A nanobody against a Hyphomicrobiales hemerythrin domain-containing protein

Target sequence: MQNDGELEMVMRHVKKGREHIARQHEIIADFKDKGFPTGEAEEFLATLLELQRQHEEHLAHVRKKLGLEE

Starting nanobody: EVQLVESGGRLVRTGGSLRLSCAASGFTSSIVAVGWFRQAPGKEREVVAAILISGGTTWHADFVKGRFTISRDNAKNTVYLQMNSLKPEDTAVYYCAAYVGGNPDVPLAYWGQGTQVTVSS

In silico complex, binder last:
């Protein structure tokens, strides 16, 4: 019960993190096309990537705890 | 869901000044940048200026540098374009657009309806 809920929550965070990263790439690409400065957008992408690394570590921990070995 | 409304466009003489406003409503906390664009009849839409919300960095196209200034009123979710030393070639419909971060299920950018600026000789 508790373990199923934790796995679903962590998988949702990994999925949402991937979606946010993809959107940020779209923003950066359009900024480059328009000639806008990209520095702030690229810094935010780095933040999203670090959060994603943490989400994926959390998922790996939860899977190991549940014996799923992913 | 972001709504944008431009205002302030009107007829002015060459050398005059005008301030355009872009008021945002809806899920404005997800806006990461706002840009001003313009389109003259028979021409492609072109970018005029942009402001990045987080750091407040501004950018202006070379053809308006020194004449136009983009700015933001934090309290009112409003972005402005101050237009000085206007020329007939600045005649166009001016649009604002807001770029939205985070959720990929919504459009990359939302656009206003535009406001007409006409600069007479």
């Amino acid at each position: 019960m508790q373990n199923d809920g934790e796995l679903e929550m962590v998988m949702r965070h990994v999925k949402k993190g991937r979606e946010h990263i993809a959107r940020q790439h779209e923003i950066i690409a359009d900024f480059k096309d328009k000639g806008f400065p990209t520095g702030e957008a690229e810094e935010f992408l780095a933040t999203l990537l670090e959060l994603q690394r943490q989400h994926e570590e959390h998922l790996a921990h939860v899977r190991k705890k549940l014996g799923l070995e992913e | 869901e972001v709504q944008l409304v431009e205002s302030g466009g009107r007829l002015v003489r060459t050398g005059g000044s005008l301030r355009l406003s872009c008021a945002a409503s809806g899920f404005t906390s997800s806006i990461v940048a706002v840009g001003w664009f313009r389109q003259a009849p028979g021409k492609e839409r072109e970018v005029v200026a942009a402001i990045l919300i987080s750091g407040g960095t501004t950018w202006h196209a070379d053809f308006v540098k020194g004449r136009f200034t983009i700015s933001r009123d934090n309290a009112k979710n409003t972005v402005y374009l101050q237009m000085n030393s206007l020329k007939p070639e600045d005649t166009a419909v001016y649009y604002c657009a807001a770029y939205v971060g985070g959720n990929p299920d919504v459009p990359l950018a939302y656009w206003g309806q535009g406001t007409q600026v006409t600069v007479s000789s």

The site on this hemerythrin domain-containing protein spans two helical stretches, H20 to K34 and E40 to L48, and the loop between them, which carries G35, F36 and P37. The binder's CDR3 lies along the first stretch, while CDR2 meets the loop and the start of the second. Numbering is sequential along each chain, with no antibody scheme. All structures and binding outcomes here are computed predictions, not measurements.

Round 1 makes Y99→F in CDR3, where the tyrosine hydrogen-bonds to target D30 and rests against D30, F31 and F36. The variant's predicted grip is looser than before. It has no reliable pose, but losing the hydroxyl that reaches target D30 may be the cost in this setting.

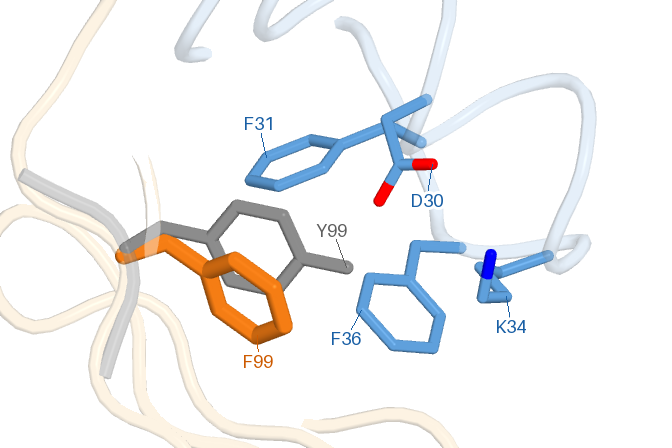
Y99→F overlaid on the earlier pose near target D30, F31, K34 and F36, with the old side chain gray, the new one orange and target residues blue. Dashes in these pictures mark polar contacts in a single prediction; the description keeps to bonds found in a majority of the models.

Round 2 pairs L52→F with S54→R in CDR2. L52 contacts target F31 and E40, and S54 only grazes E40. Predicted binding is better than that of the starting design, and this variant becomes the current lead. F52 lies against target F31 and P37, and R54 reaches target F44, although binder P104 loses a backbone hydrogen bond to target R23. The larger side chains may bury more surface, but neither can be credited alone.

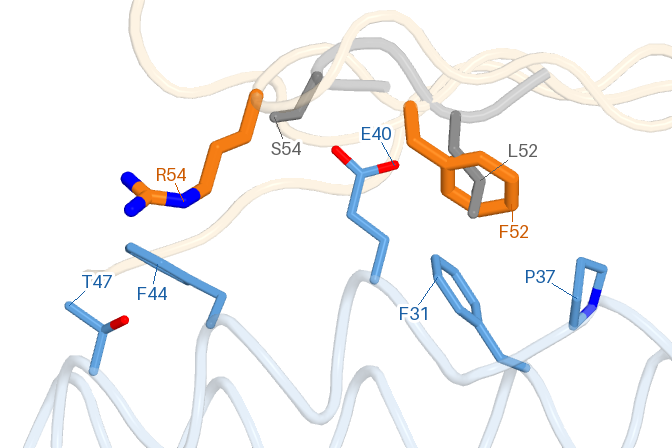
L52→F and S54→R with target F31, P37, E40 and F44.

Round 3 combines Y99→N with L108→E. Y99 sits on target D30, F31 and F36, and L108 on target R23, E26, I27 and D30. The variant is predicted to bind far less favorably than the current lead. No dependable pose emerges. Two hydrophobic groups are gone, and the glutamate may be repelled by target E26 and D30.

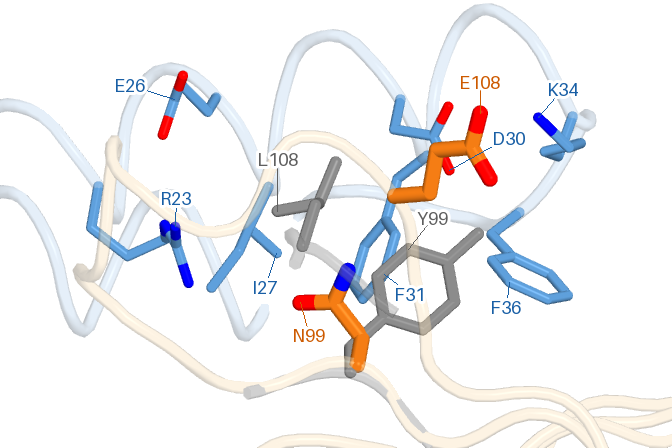
Y99→N and L108→E overlaid on the earlier pose, with target E26, I27, D30, F31 and F36.

Round 4 tries F52→L and Y99→L, replacing two rings that both touch target F31. The modelled grip is far looser than before, and placement is uncertain. Since leucine at 52 is compatible with the starting pose, the missing ring at 99 is a plausible contributor.

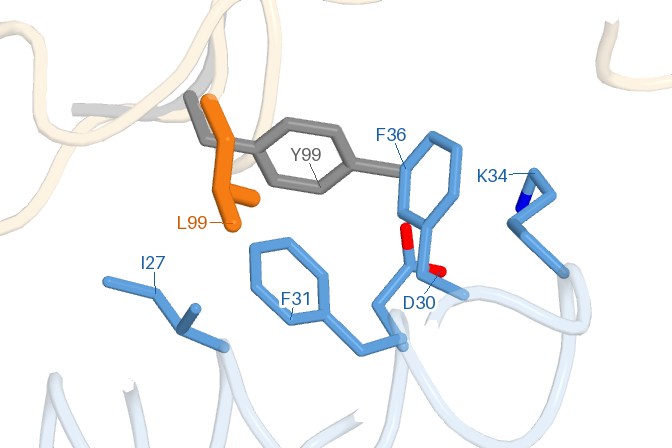
Y99→L overlaid on the earlier pose, with target I27, D30, F31 and F36.

Round 5 applies Y99→F to the current lead, removing the hydroxyl that bonds to target D30. Computed binding is far worse, with no trustworthy pose. As in round 1, that hydrogen bond may help hold CDR3 in place.

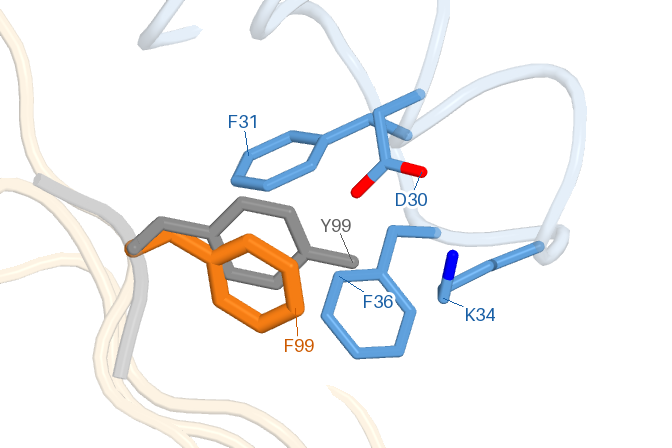
Y99→F with target D30, F31, K34 and F36.

Round 6 makes V106→Y in CDR3, where the valine's backbone hydrogen-bonds to target R23. The variant is expected to bind about as favorably as the current lead and is not kept. The bond persists and binder P104 regains its own to R23. A main-chain contact can plausibly tolerate a different side chain.

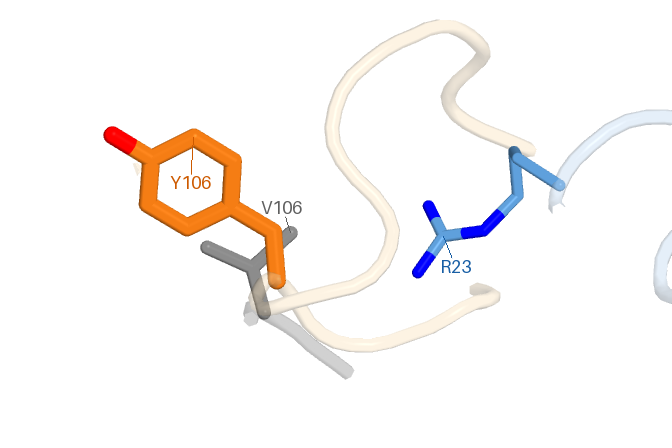
V106→Y with target R23.

Round 7 brings N103→K and P104→W into CDR3. N103 bonds through its backbone to target R23, and P104 leans on target E19. The predicted grip is looser, and the pose is unresolved. Removing proline may relax the loop, or the lysine may sit poorly near positively charged R23.

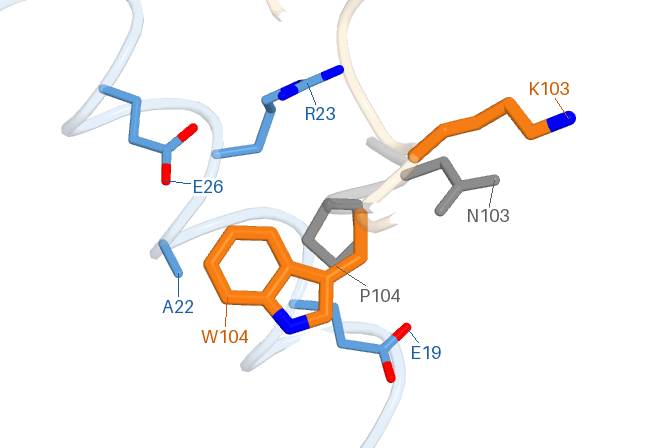
N103→K and P104→W with target E19, A22, R23 and E26.

Round 8 makes G102→Y at a CDR3 glycine that only brushes target E19, H20 and R23. Predicted binding is worse than that of the current lead. Yet the tyrosine contacts all three and hydrogen-bonds to E19, while binder G101 gains a backbone bond to R23 and binder P104 leaves E19. These contacts do not readily explain the decline.

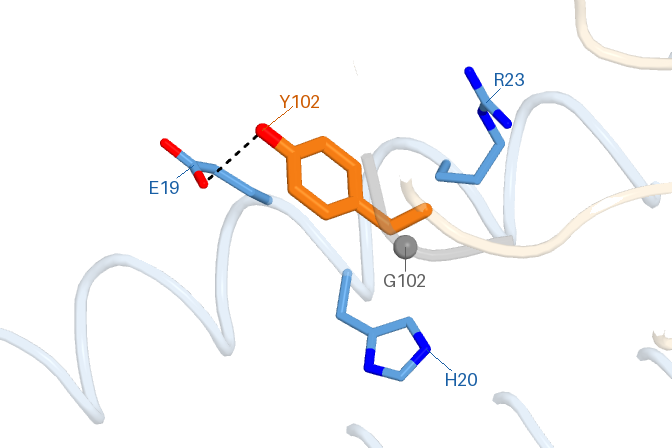
G102→Y with target E19, H20 and R23.

Round 9 joins F52→R with Y99→K. F52 touches target F31 and P37, and Y99 touches target D30, F31 and F36. As modelled, the variant binds far less favorably and finds no settled pose. Flexible, charged side chains probably make poor substitutes for rings on this largely nonpolar patch, even with acidic D30 nearby.

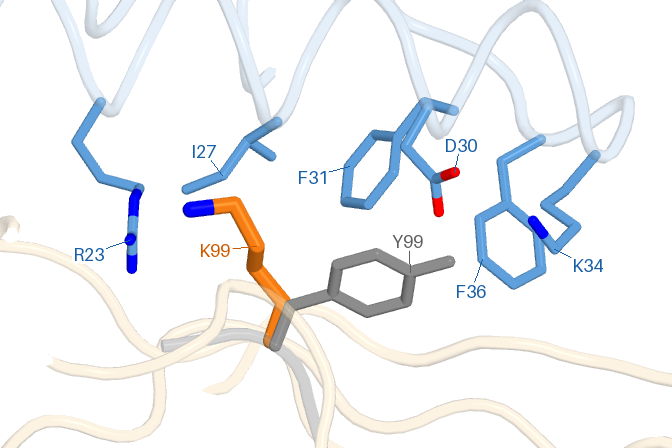
Y99→K overlaid on the earlier pose, with target D30, F31, K34 and F36.

Round 10 tries G102→T at the glycine skimming target E19, H20 and R23. The computed grip is far looser than before. The variant cannot be placed reliably, perhaps because threonine, which branches next to the backbone, restricts the shape of the loop.

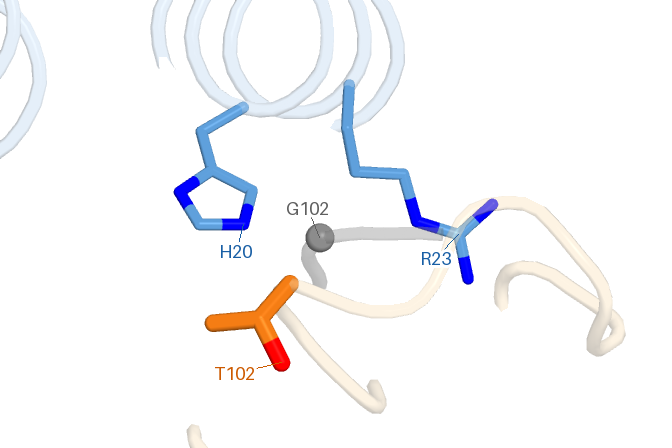
G102→T with target H20 and R23.

Round 11 combines G55→K in CDR2 with N103→Q. The old residues make backbone hydrogen bonds to target E40 and R23, respectively. Predicted binding is on par with that of the current lead, so neither edit is kept. K55 rests against target E40 and forms a salt bridge with target E43, while Q103 retains the bond to R23. The salt bridge may simply offset the lost bond to E40.

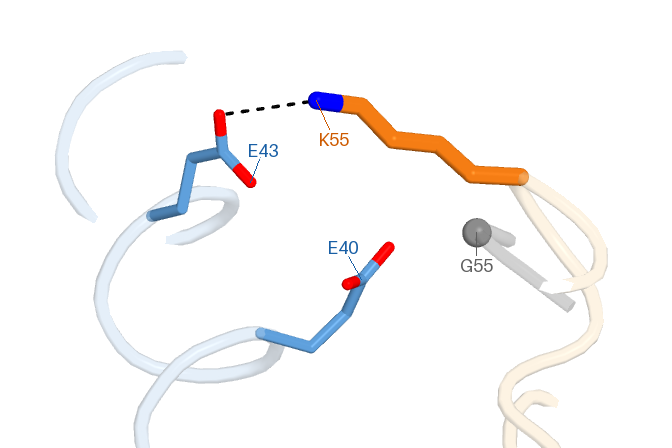
G55→K with target E40 and E43.

Round 12 pairs Y99→F with G102→L. Y99 bonds to target D30 beside F31 and F36, and G102 makes only glancing contact around target H20. The variant is predicted to bind more favorably, and both edits join the current lead. L102 nestles against target H20, Q24, F44 and L48, bridging the two helical stretches, and F99 contacts target F31, K34 and F36.

The surrounding contacts shift too. Binder A33 picks up target F36 and binder A50 picks up target P37, while binder F52 and W59 lose target F31 and F36, respectively. A backbone bond to target R23 passes from binder V100 to G101. Round 5 tests Y99→F alone on the same lead, so the leucine accounts for the difference, probably by adding a hydrophobic anchor that makes the D30 bond dispensable. L102 alongside Y99 remains untested.

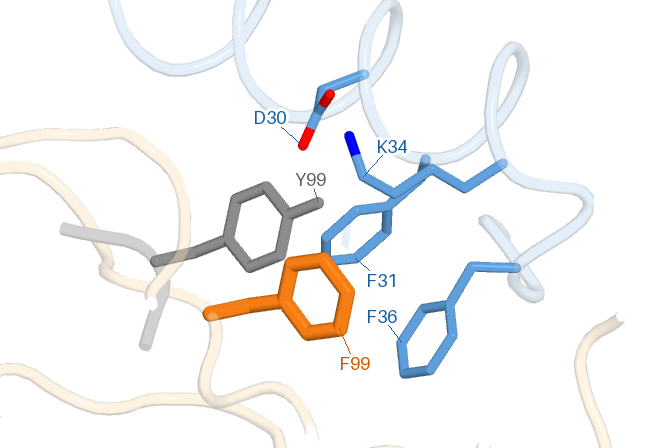
Y99→F with target D30, F31, K34 and F36.

Round 13 makes F99→L and A109→L. F99 lies against target F31, K34 and F36, whereas A109, also in CDR3, has no consistent partner. The predicted grip is far looser, with no clear pose. Leucine may cover the target's aromatic patch less well than a ring, though added bulk at 109 could also matter.

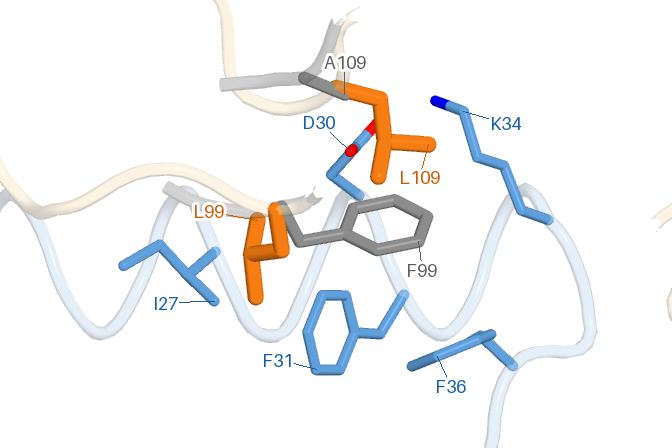
F99→L and A109→L overlaid on the earlier pose, with target D30, F31, K34 and F36.

Round 14 couples T57→Y in CDR2 with F99→V. T57 hydrogen-bonds to target E40, and F99 covers target F31, K34 and F36. Modelled binding is far worse than that of the current lead, and the arrangement is uncertain. Valine may be too short for the patch, and tyrosine too long to preserve the E40 bond.

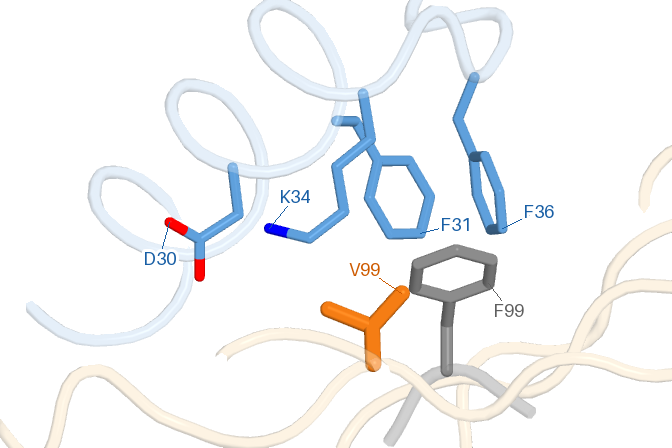
F99→V with target D30, F31, K34 and F36.

Round 15 revisits V106→Y, now alongside F99 and L102, with the valine's backbone still bonded to target R23. The variant is expected to bind more favorably and becomes the current lead. Y106 keeps the same bond, so the contacts leave the gain unexplained. The contrast with round 6 suggests that the effect depends on the rest of CDR3.

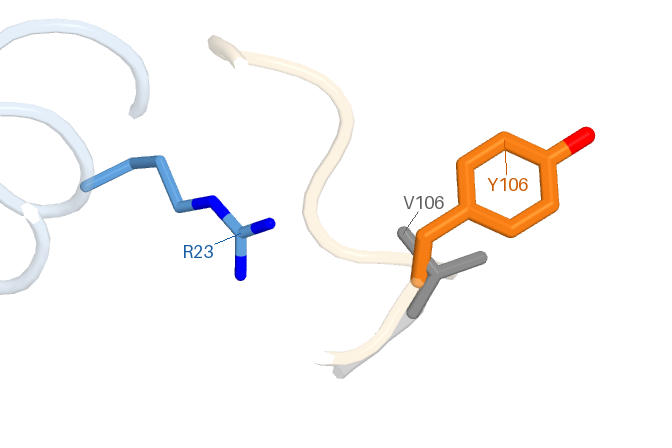
V106→Y with target R23.

Round 16 makes L108→D, where the leucine lies across target R23, E26, I27 and D30. The predicted grip is far looser than before, and no convincing pose forms. Aspartate probably gives up nonpolar contact with I27 while bringing negative charge close to two acidic residues.

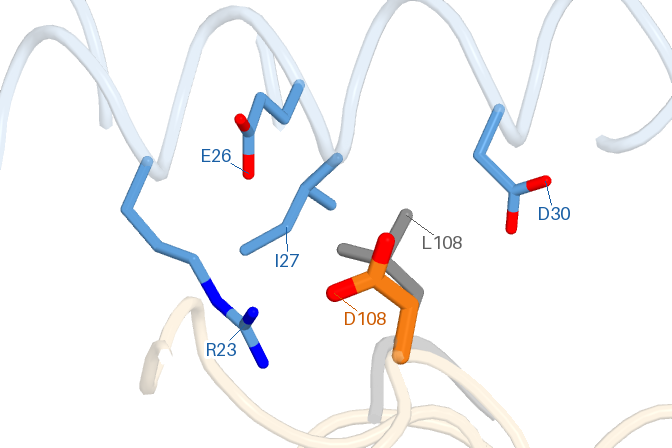
L108→D overlaid on the earlier pose, with target R23, E26, I27 and D30.

The best design overall comes from round 15 and carries L52→F, S54→R, Y99→F, G102→L and V106→Y. Its predicted binding is far better than that of the start, with moderate confidence in the modelled interface.

Final sequence: EVQLVESGGRLVRTGGSLRLSCAASGFTSSIVAVGWFRQAPGKEREVVAAIFIRGGTTWHADFVKGRFTISRDNAKNTVYLQMNSLKPEDTAVYYCAAFVGLNPDYPLAYWGQGTQVTVSS

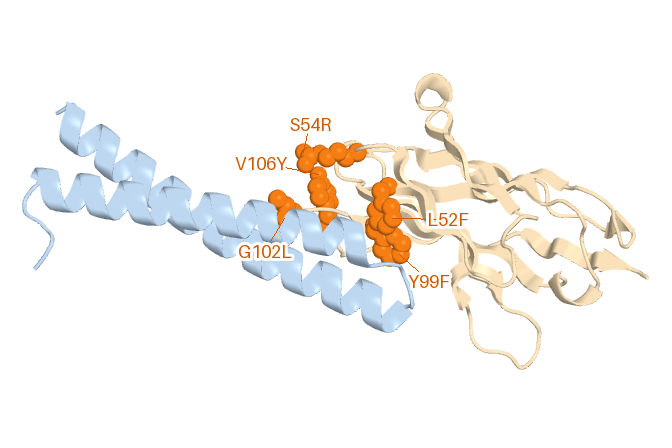
The whole final complex, with the target pale blue, the binder pale orange and side chains that differ from the start as orange spheres.

The predictions favor a binder with three hydrophobic anchors in CDR3: an aromatic ring at 99 against target F31 and F36, leucine at 102 reaching target H20, F44 and L48, and leucine at 108 over target I27. Position 99 prefers tyrosine while 102 is glycine, but accepts phenylalanine with L102, and that pairing also favors tyrosine at 106. The binder's backbone at 101, 103, 106 and 107 holds target R23, so loop shape probably matters as well. In CDR2, the favored design sets F52, introduced together with R54, against target F36, P37 and E40, and keeps T57 bonded to E40. Binder A33, F37, V47, A50, W59 and W111 complete a largely nonpolar surface around target K34, F36 and P37.

The predictions disfavor acidic residues at 108, and threonine or tyrosine at 102. They also weigh against nonaromatic residues at 99 and against K103 with W104, although those edits are tested only in pairs.